# A nanobody against a bS18 acetyltransferase, side chain by side chain

The target was the [ribosomal protein bS18]-alanine N-acetyltransferase from Rhodospirillales: MSDLPEVTFCGIEHVDLLAEMHSRSFAVSAWNAKDFLGLLIQKTNKGFIYCKNGHPVGFIIWQEVAGEAEILTFCVDPGSRGQGYSKKIISLLFEHLNQASVYKMFLEVSEDNMIALSLYRTMGFEEVARRSKYYHRPDGLSVDAVIMSVDI

The starting binder was a 125-residue nanobody: QVQLQESGGGLVQAGGSLRLSCTTSGFTSNGYTLSWFRQAPGEEREFVGAISRSGGSTTYADSVKGRFTISRDNAKNTFYLQMNSLKTEDTAVYYCAARASKGSLTDRAKFYNYWGQGTQVTVSS

Here is the predicted structure of the unmutated complex.
Amino acid sequence: MSDLPEVTFCGIEHVDLLAEMHSRSFAVSAWNAKDFLGLLIQKTNKGFIYCKNGHPVGFIIWQEVAGEAEILTFCVDPGSRGQGYSKKIISLLFEHLNQASVYKMFLEVSEDNMIALSLYRTMGFEEVARRSKYYHRPDGLSVDAVIMSVDI
Amino acid sequence: QVQLQESGGGLVQAGGSLRLSCTTSGFTSNGYTLSWFRQAPGEEREFVGAISRSGGSTTYADSVKGRFTISRDNAKNTFYLQMNSLKTEDTAVYYCAARASKGSLTDRAKFYNYWGQGTQVTVSS
């Protein structure tokens, strides 16, 4: 069995693995292999898989354009959560973006995703905009999308 | 090969309405965000609005809120900009754009991968 490097940059050969990992984190909302193919054939879209002991733990995909970036999807396998891997993956992304002369990164998160908001604030992200009543919940309530950024 | 094609532009009186269409083809999935931008002569390209791949979420520039509506018909691979209560300030070339990723409804033009050729809208007083 081939072990993956600790940081394995994504290529089109990884689309089935990415879909499998994404399905474990997002279930019904998960992206399929064709979705990942469509992302990865774009030269501005990049990602890596973070591995421990040769096994995938999580991954992150982002878009890079003209010194700016946006996180597109990010997950840690459910069985590996609570061990600091989310912070490690984001720290590795910051290191990559700094070396790539990216100076600013954005993301969007729903205002009711408390776990993600807490993580991003810990990593230095700050709210820079909101889209009011962006998501419409089945109970009739609407929630904002929070746009966050960080300087790299 | 991904393609976007606008139609429906033209001349309209102030206070009138116009509907633009954008036909899309060549995408590998329904996983793209669609937006409208516009550019008046001598000005920079301006965000008008965007719609999520499902059609469940939209966002609009303040200058068009309440007057413009974006919708999409995934079965026809077409999305629309309904423009009501048009003003002379709405005169511009209108572009549809697609973000081939499943990214956010960003108003930042640089994150959109694909662009149409544009269609002229002229609002006369």

The site spanned a helix carrying target K34, D35 and L39, nearby loop residues W31 and Q42, and strands presenting Q63, V65, the acidic pair E68 and E70, R131 and Y134. The nanobody met it mainly through CDR3, with CDR1 beside the helix and CDR2 against R131 and Y134.

All structures and binding effects here were computed, and none was measured. Numbering runs sequentially along each chain and does not follow an antibody scheme. Each variant was built on the current lead, the best design up to that point.

## CDR3 across the acidic strands and the Q42 loop

S29K/R99T/L105W changed binder S29, which hydrogen-bonded to target D35; R99, which bonded to target Q63 and formed a salt bridge with E70; and L105, which lay against target Y134 with its backbone bonded to R131. Together these mutations badly hurt predicted binding, and the model found no reliable pose. Losing the charge pair was a plausible cause, though the three effects could not be separated.

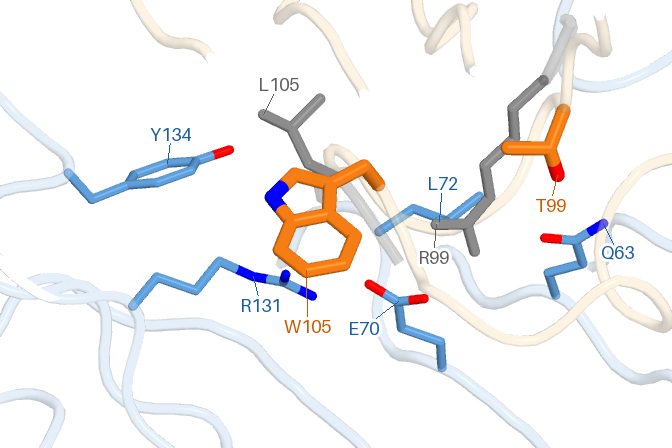
L105W and R99T are overlaid on the earlier pose near target Q63, E70, R131 and Y134, with old side chains gray, new ones orange and target residues blue. In every panel, a dashed line is a polar contact in that particular model; the description keeps to bonds found in a majority of the models.

Y114I replaced a CDR3 tyrosine that both rested on and hydrogen-bonded to target Q42. It was predicted to fall far below the current lead and could not be placed with confidence. Isoleucine has neither a flat ring nor a hydroxyl, so it probably made a poor partner for the glutamine amide.

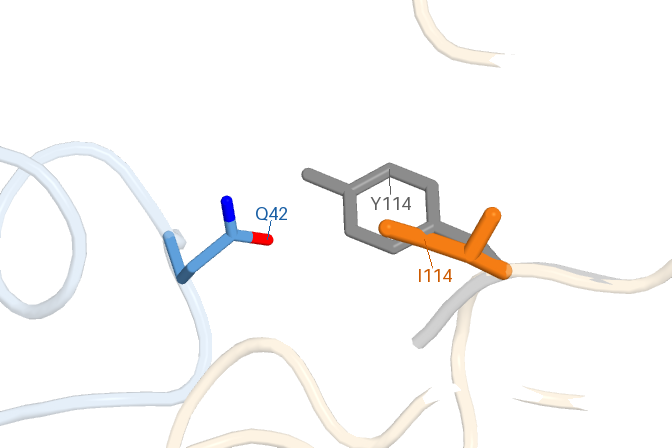
Y114I is overlaid on the earlier pose beside target Q42.

K102F/S104A/K110L made CDR3 less polar. Binder K102 had touched target W31 and paired with D35, S104 had bonded to target E70 and touched E108, and K110 had lain along target V65 while pairing with E68. Predicted binding improved, and this became the current lead.

F102 kept the contact with target W31, whereas A104 and L110 only grazed the surface. Elsewhere, binder R53 gained a salt bridge to target D35, and binder N113 a hydrogen bond to target T44. Phenylalanine may have suited the neighbouring tryptophan, but no single mutation could be credited. The lysine salt bridges were evidently dispensable in this combination.

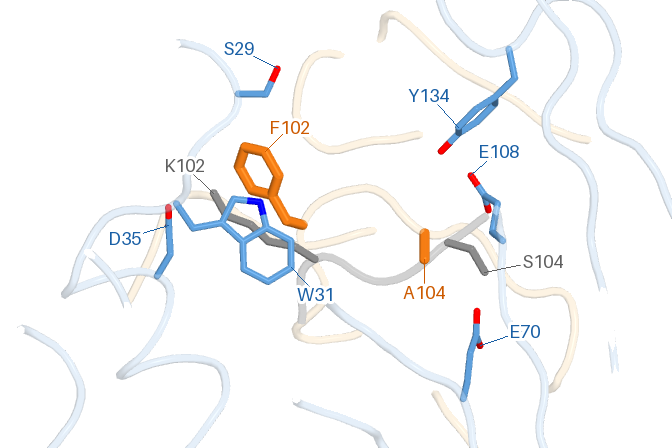
K102F and S104A are shown with target W31, D35, E70, E108 and Y134.

A100N put an amide where a CDR3 alanine nestled against target L39 and Q42. The mutation hurt predicted binding. Asparagine exchanged those contacts for a hydrogen bond to the backbone of target G38, which probably did not repay the lost fit and the cost of stripping water from the amide.

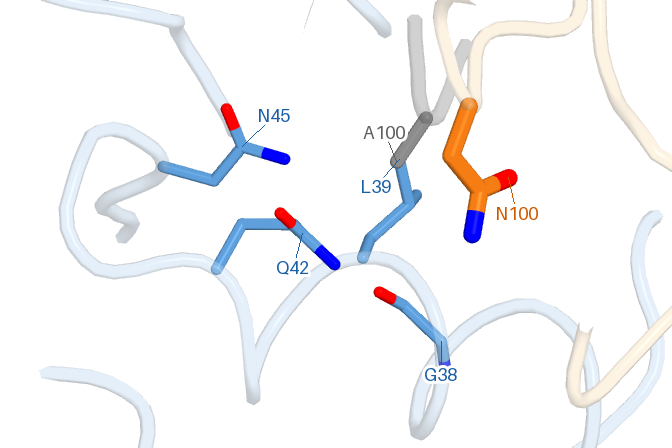
A100N is shown among target G38, L39, Q42 and N45.

## The Y134 edge and the Q63 patch

S29H/S57W/L105E reached into every CDR. Binder S29 had contacted target K34 and D35, while S57 and L105 both leaned on target Y134, with S57 also bonding to its backbone. The variant ranked far behind the current lead in the predictions, with no dependable binding mode. Bulk at the serine positions or a new acid near target E70 could each have contributed.

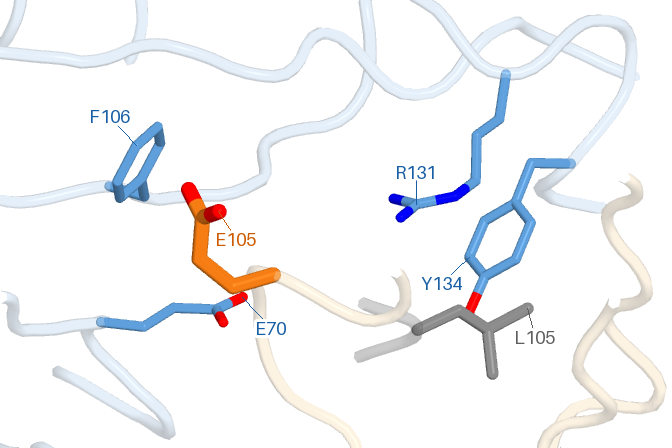
L105E is overlaid on the earlier pose near target E70, F106, R131 and Y134.

F111I removed a CDR3 ring that lay across target Q63, V65, E68 and A69. Modelled binding deteriorated. Isoleucine preserved the backbone hydrogen bond to Q63 but lost the packing, and binder L105 traded target R131 and Y134 for E70. A shorter, branched side chain apparently could not cover this patch, and new contacts from binder S101 and A104 did not compensate.

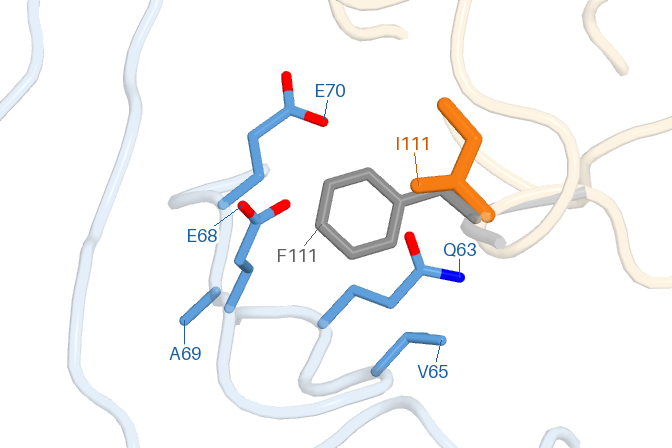
F111I is shown against target Q63, V65, E68 and A69.

A100T/L105D/F111Y added polarity at binder positions that touched target L39 and Q42, Y134, and the Q63 patch, respectively. The combination severely weakened predicted binding and left the pose uncertain. Burying new polar groups may have been costly, especially an aspartate near acidic strands, but the blame could not be assigned.

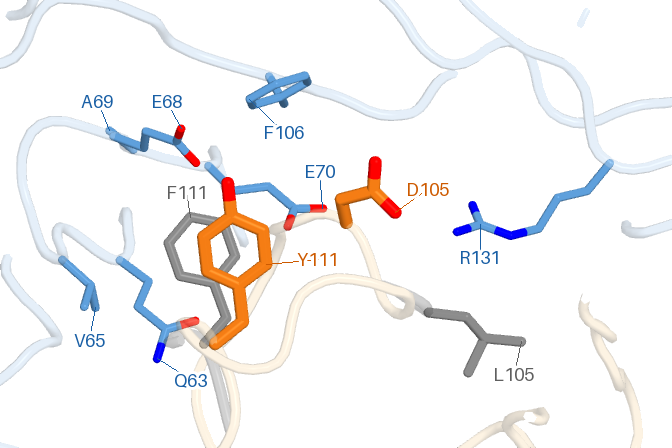
F111Y and L105D are overlaid on the earlier pose with target Q63, V65, E68, E70 and R131.

L105Y changed only the binder leucine that sat against target Y134 and bonded through its backbone to R131. It was predicted to underperform the current lead by a wide margin, and no convincing complex emerged. Tyrosine retains the same backbone groups, so the trouble probably lay in accommodating its larger, polar-tipped ring.

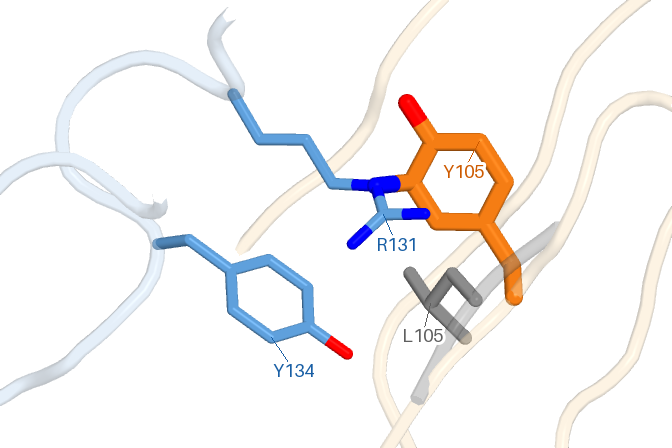
L105Y is shown beside target R131 and Y134.

## CDR1 and the D35 helix

G31N added a side chain where a binder glycine only brushed target D35. Binding was predicted to improve, and the variant became the current lead.

N31 settled against target W31 and D35, and the pose shifted. Binder S101 now touched target L72, while A104 gained a backbone bond to target E70 and contact with I147. In exchange, binder R53, A100 and G103 lost their links to target D35, Q42 and Y134, respectively. Filling space beside the helix likely helped, although the reseating of CDR3 may have mattered as much.

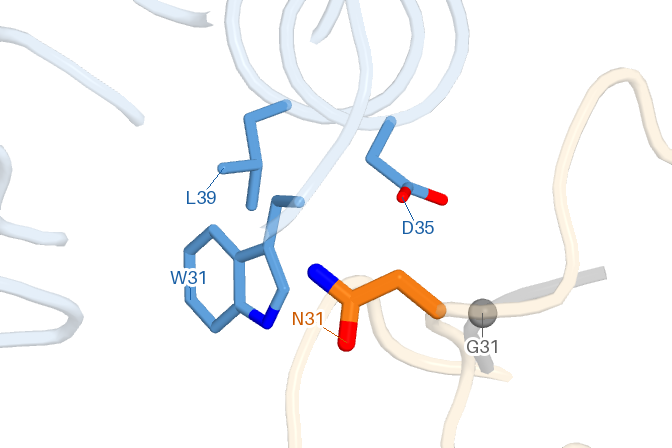
G31N is shown with target W31, D35 and L39.

S29R lengthened the nearby binder serine that touched and hydrogen-bonded to target D35. It sharply reduced predicted binding, and the nanobody had no trustworthy placement. Arginine might seem a natural partner for aspartate, but it was perhaps too long for this close approach, and target K34 may have repelled it.

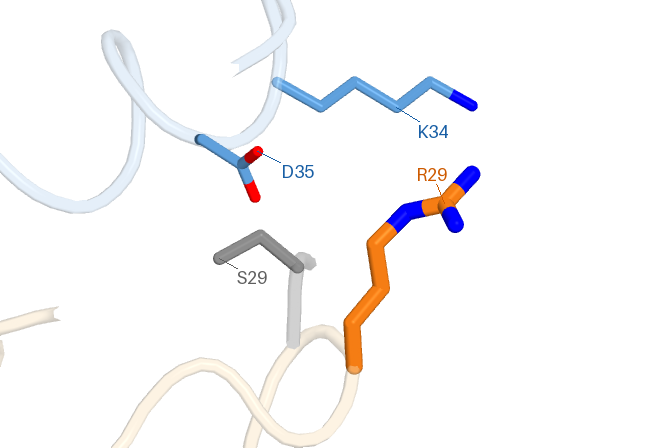
S29R is shown next to target K34 and D35.

## Charge pairs and flanking contacts

R99S/L105Q/R108Y removed the binder arginines paired with target E70 and E68, along with the leucine that now rested on target E70 and F106. Its computed standing was far below the current lead, with no well-defined pose. Withdrawing positive charge from an acidic surface was a likely contributor, though R108 was never tested alone.

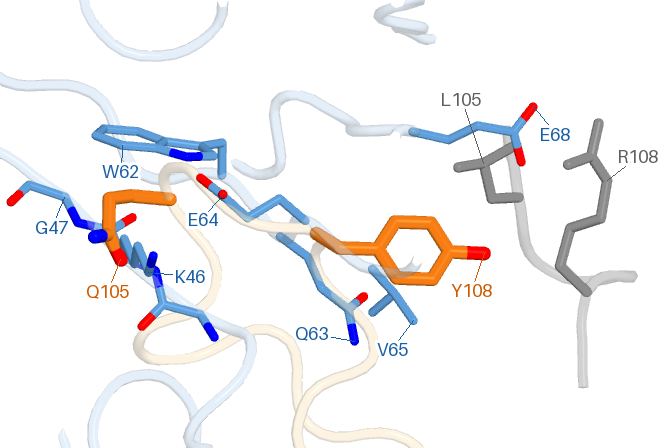
L105Q and R108Y are overlaid on the earlier pose with target N45, W62, Q63, V65 and E68.

R99S isolated one of those mutations, removing the side chain that engaged target Q63 and E70. Predicted binding deteriorated steeply, and again the complex was unresolved. Serine has neither arginine's reach nor its charge, which suggested that R99 anchored the loop and agreed with both combinations that had replaced it.

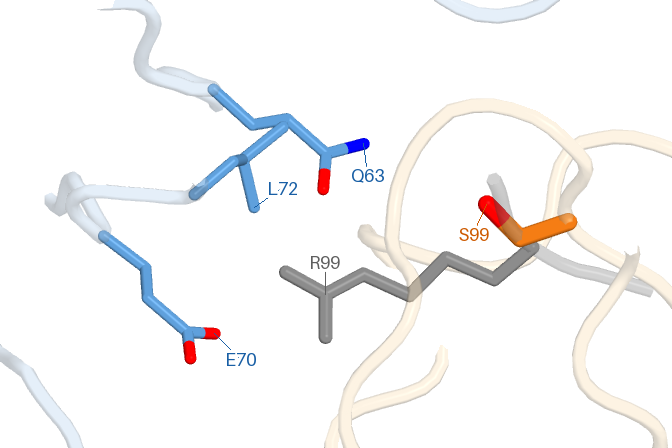
R99S is overlaid on the earlier pose near target Q63, E70 and L72.

T59E/F102Y/Y114Q altered binder T59, which skimmed target R131; F102, now against target Y134; and Y114, still bonded to target Q42. The set greatly harmed predicted binding and gave no credible pose. Losing the Y114 ring would fit the Y114I result, but either other mutation could have added to the damage.

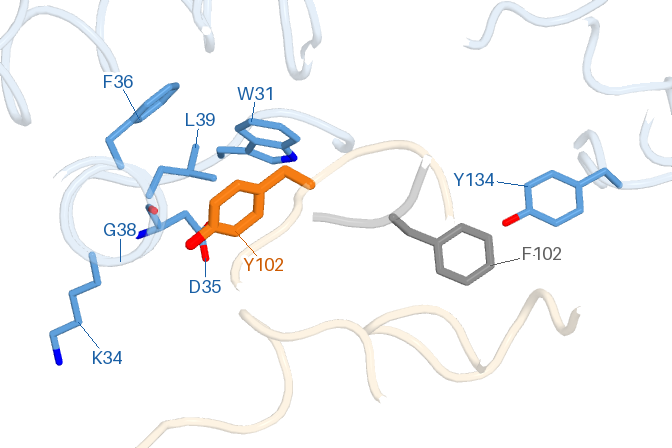
F102Y is overlaid on the earlier pose with target W31, D35, L39 and Y134.

## The surface between target W31 and L39

N31L exchanged the CDR1 amide lying against target W31 and D35 for a hydrocarbon of similar size. It outperformed the current lead in the predictions and took its place. Leucine kept those contacts and also reached target L39, while binder A100 regained target Q42 and binder F111 picked up target A69. The order of glycine, asparagine and leucine suggested that this spot rewarded being filled, preferably by something nonpolar to match the target's tryptophan and leucine.

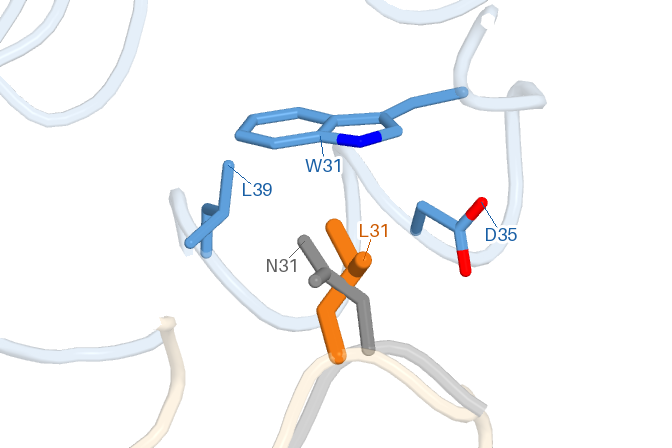
N31L is shown with target W31, D35 and L39.

## The CDR3 turn between target E70 and R131

G103N gave a side chain to the binder glycine whose backbone bonded to target R131. Binding was expected to become much weaker. The asparagine bonded to target E70 and the backbone of I71, but binder A104 and L105 lost their backbone bonds to E70, and S57 its bond to target Y134. The new amide seemed to compete with its own loop for the glutamate.

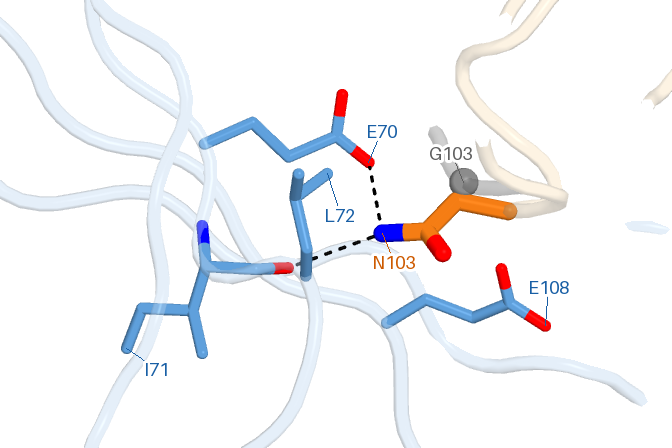
G103N is shown among target E70, I71, L72 and E108.

A104Q enlarged the binder alanine that touched target I147 and bonded through its backbone to E70 and R131. This hurt predicted binding severely. Glutamine reached the backbone of target I71 and lay against E108, and binder F102 and G103 found new partners. However, binder L31 left target L39, S101 left target L72, and L105 lost its bond to target E70. The loop had probably rearranged to make room.

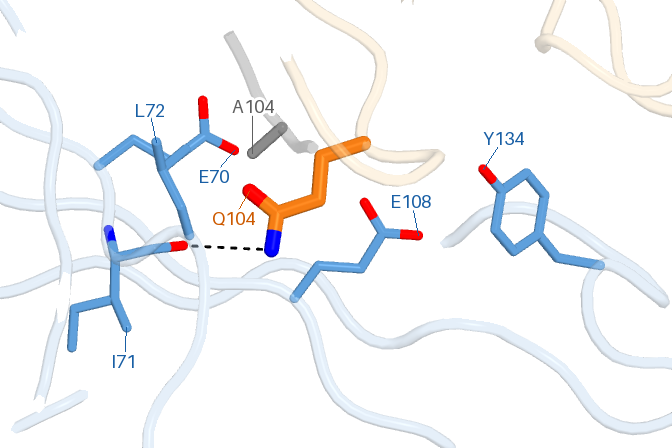
A104Q is shown near target E70, I71, L72 and E108, with the old binder overlaid on the new pose.

A104R put a long, positive side chain at the same position beside target E70 and I147. It too was predicted to trail the current lead by a long way. Arginine touched target E108 without forming a salt bridge. Binder Y32 and F102 gained contacts, but G103 and L105 lost their backbone bonds to target R131 and E70. Size apparently outweighed any attraction to the nearby acids.

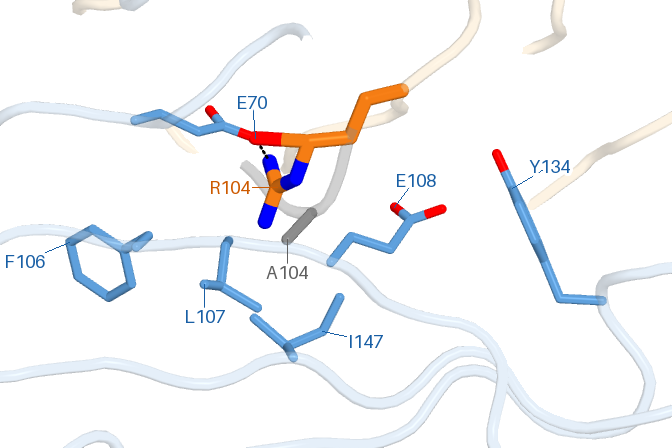
A104R is shown near target E70, F106, E108 and I147, with the old binder overlaid on the new pose.

A104L/T106K/F111W enlarged that alanine, the binder threonine bonded to target R131, and the ring covering the target's Q63 patch. Modelled binding deteriorated drastically, with no reliable pose to inspect. Crowding at 104 would match the glutamine and arginine results, although lysine beside R131 or the larger indole could also have interfered.

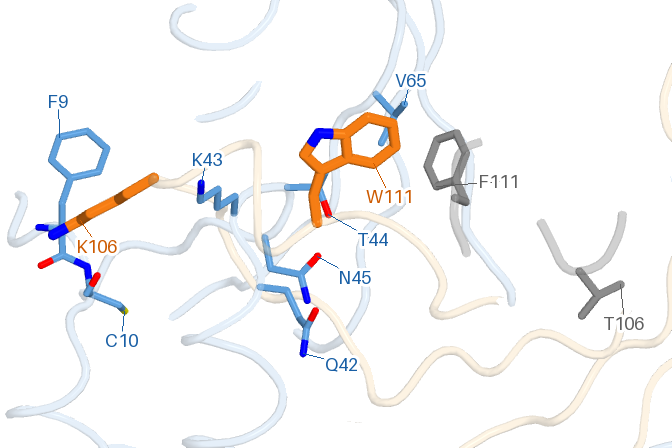
F111W and T106K are overlaid on the earlier pose with target Q42, K43, T44, N45 and V65.

## The interface as a whole

The best design carried G31L/K102F/S104A/K110L and ranked far above the start in predicted binding.

Its sequence was: QVQLQESGGGLVQAGGSLRLSCTTSGFTSNLYTLSWFRQAPGEEREFVGAISRSGGSTTYADSVKGRFTISRDNAKNTFYLQMNSLKTEDTAVYYCAARASFGALTDRALFYNYWGQGTQVTVSS

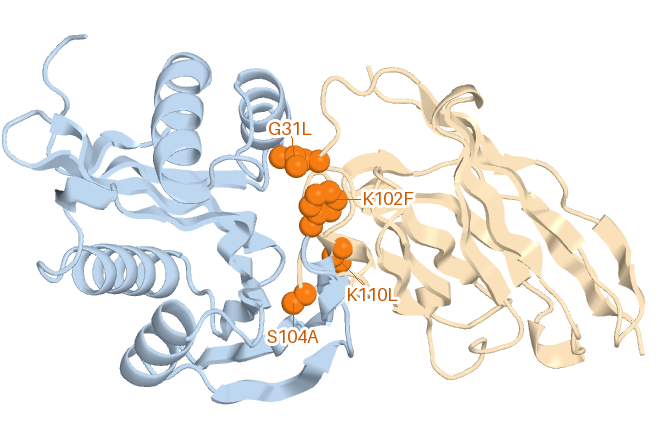
The final complex is shown with the target pale blue, the binder pale orange and side chains that differ from the start as orange spheres.

On the target's strands, the predictions favored arginine at binder 99 for Q63 and E70, leucine at 105 against E70 and F106, and phenylalanine at 111 across the Q63 patch. Toward the helix and loops, they favored leucine at binder 31 against target W31 and L39, serine at 29 by target D35, and alanine at 100 and tyrosine at 114 by target Q42. Phenylalanine at 102 and leucine at 110 were supported only as a set with S104A.

They also favored a compact CDR3 turn, with glycine at 103 and alanine at 104, apparently so that the backbone itself could bond to target E70 and R131. The changes to avoid were bulk in that turn or at 29, tyrosine at 105, loss of R99 or the rings at 111 and 114, and new side-chain hydrogen bonds gained at the expense of the existing fit.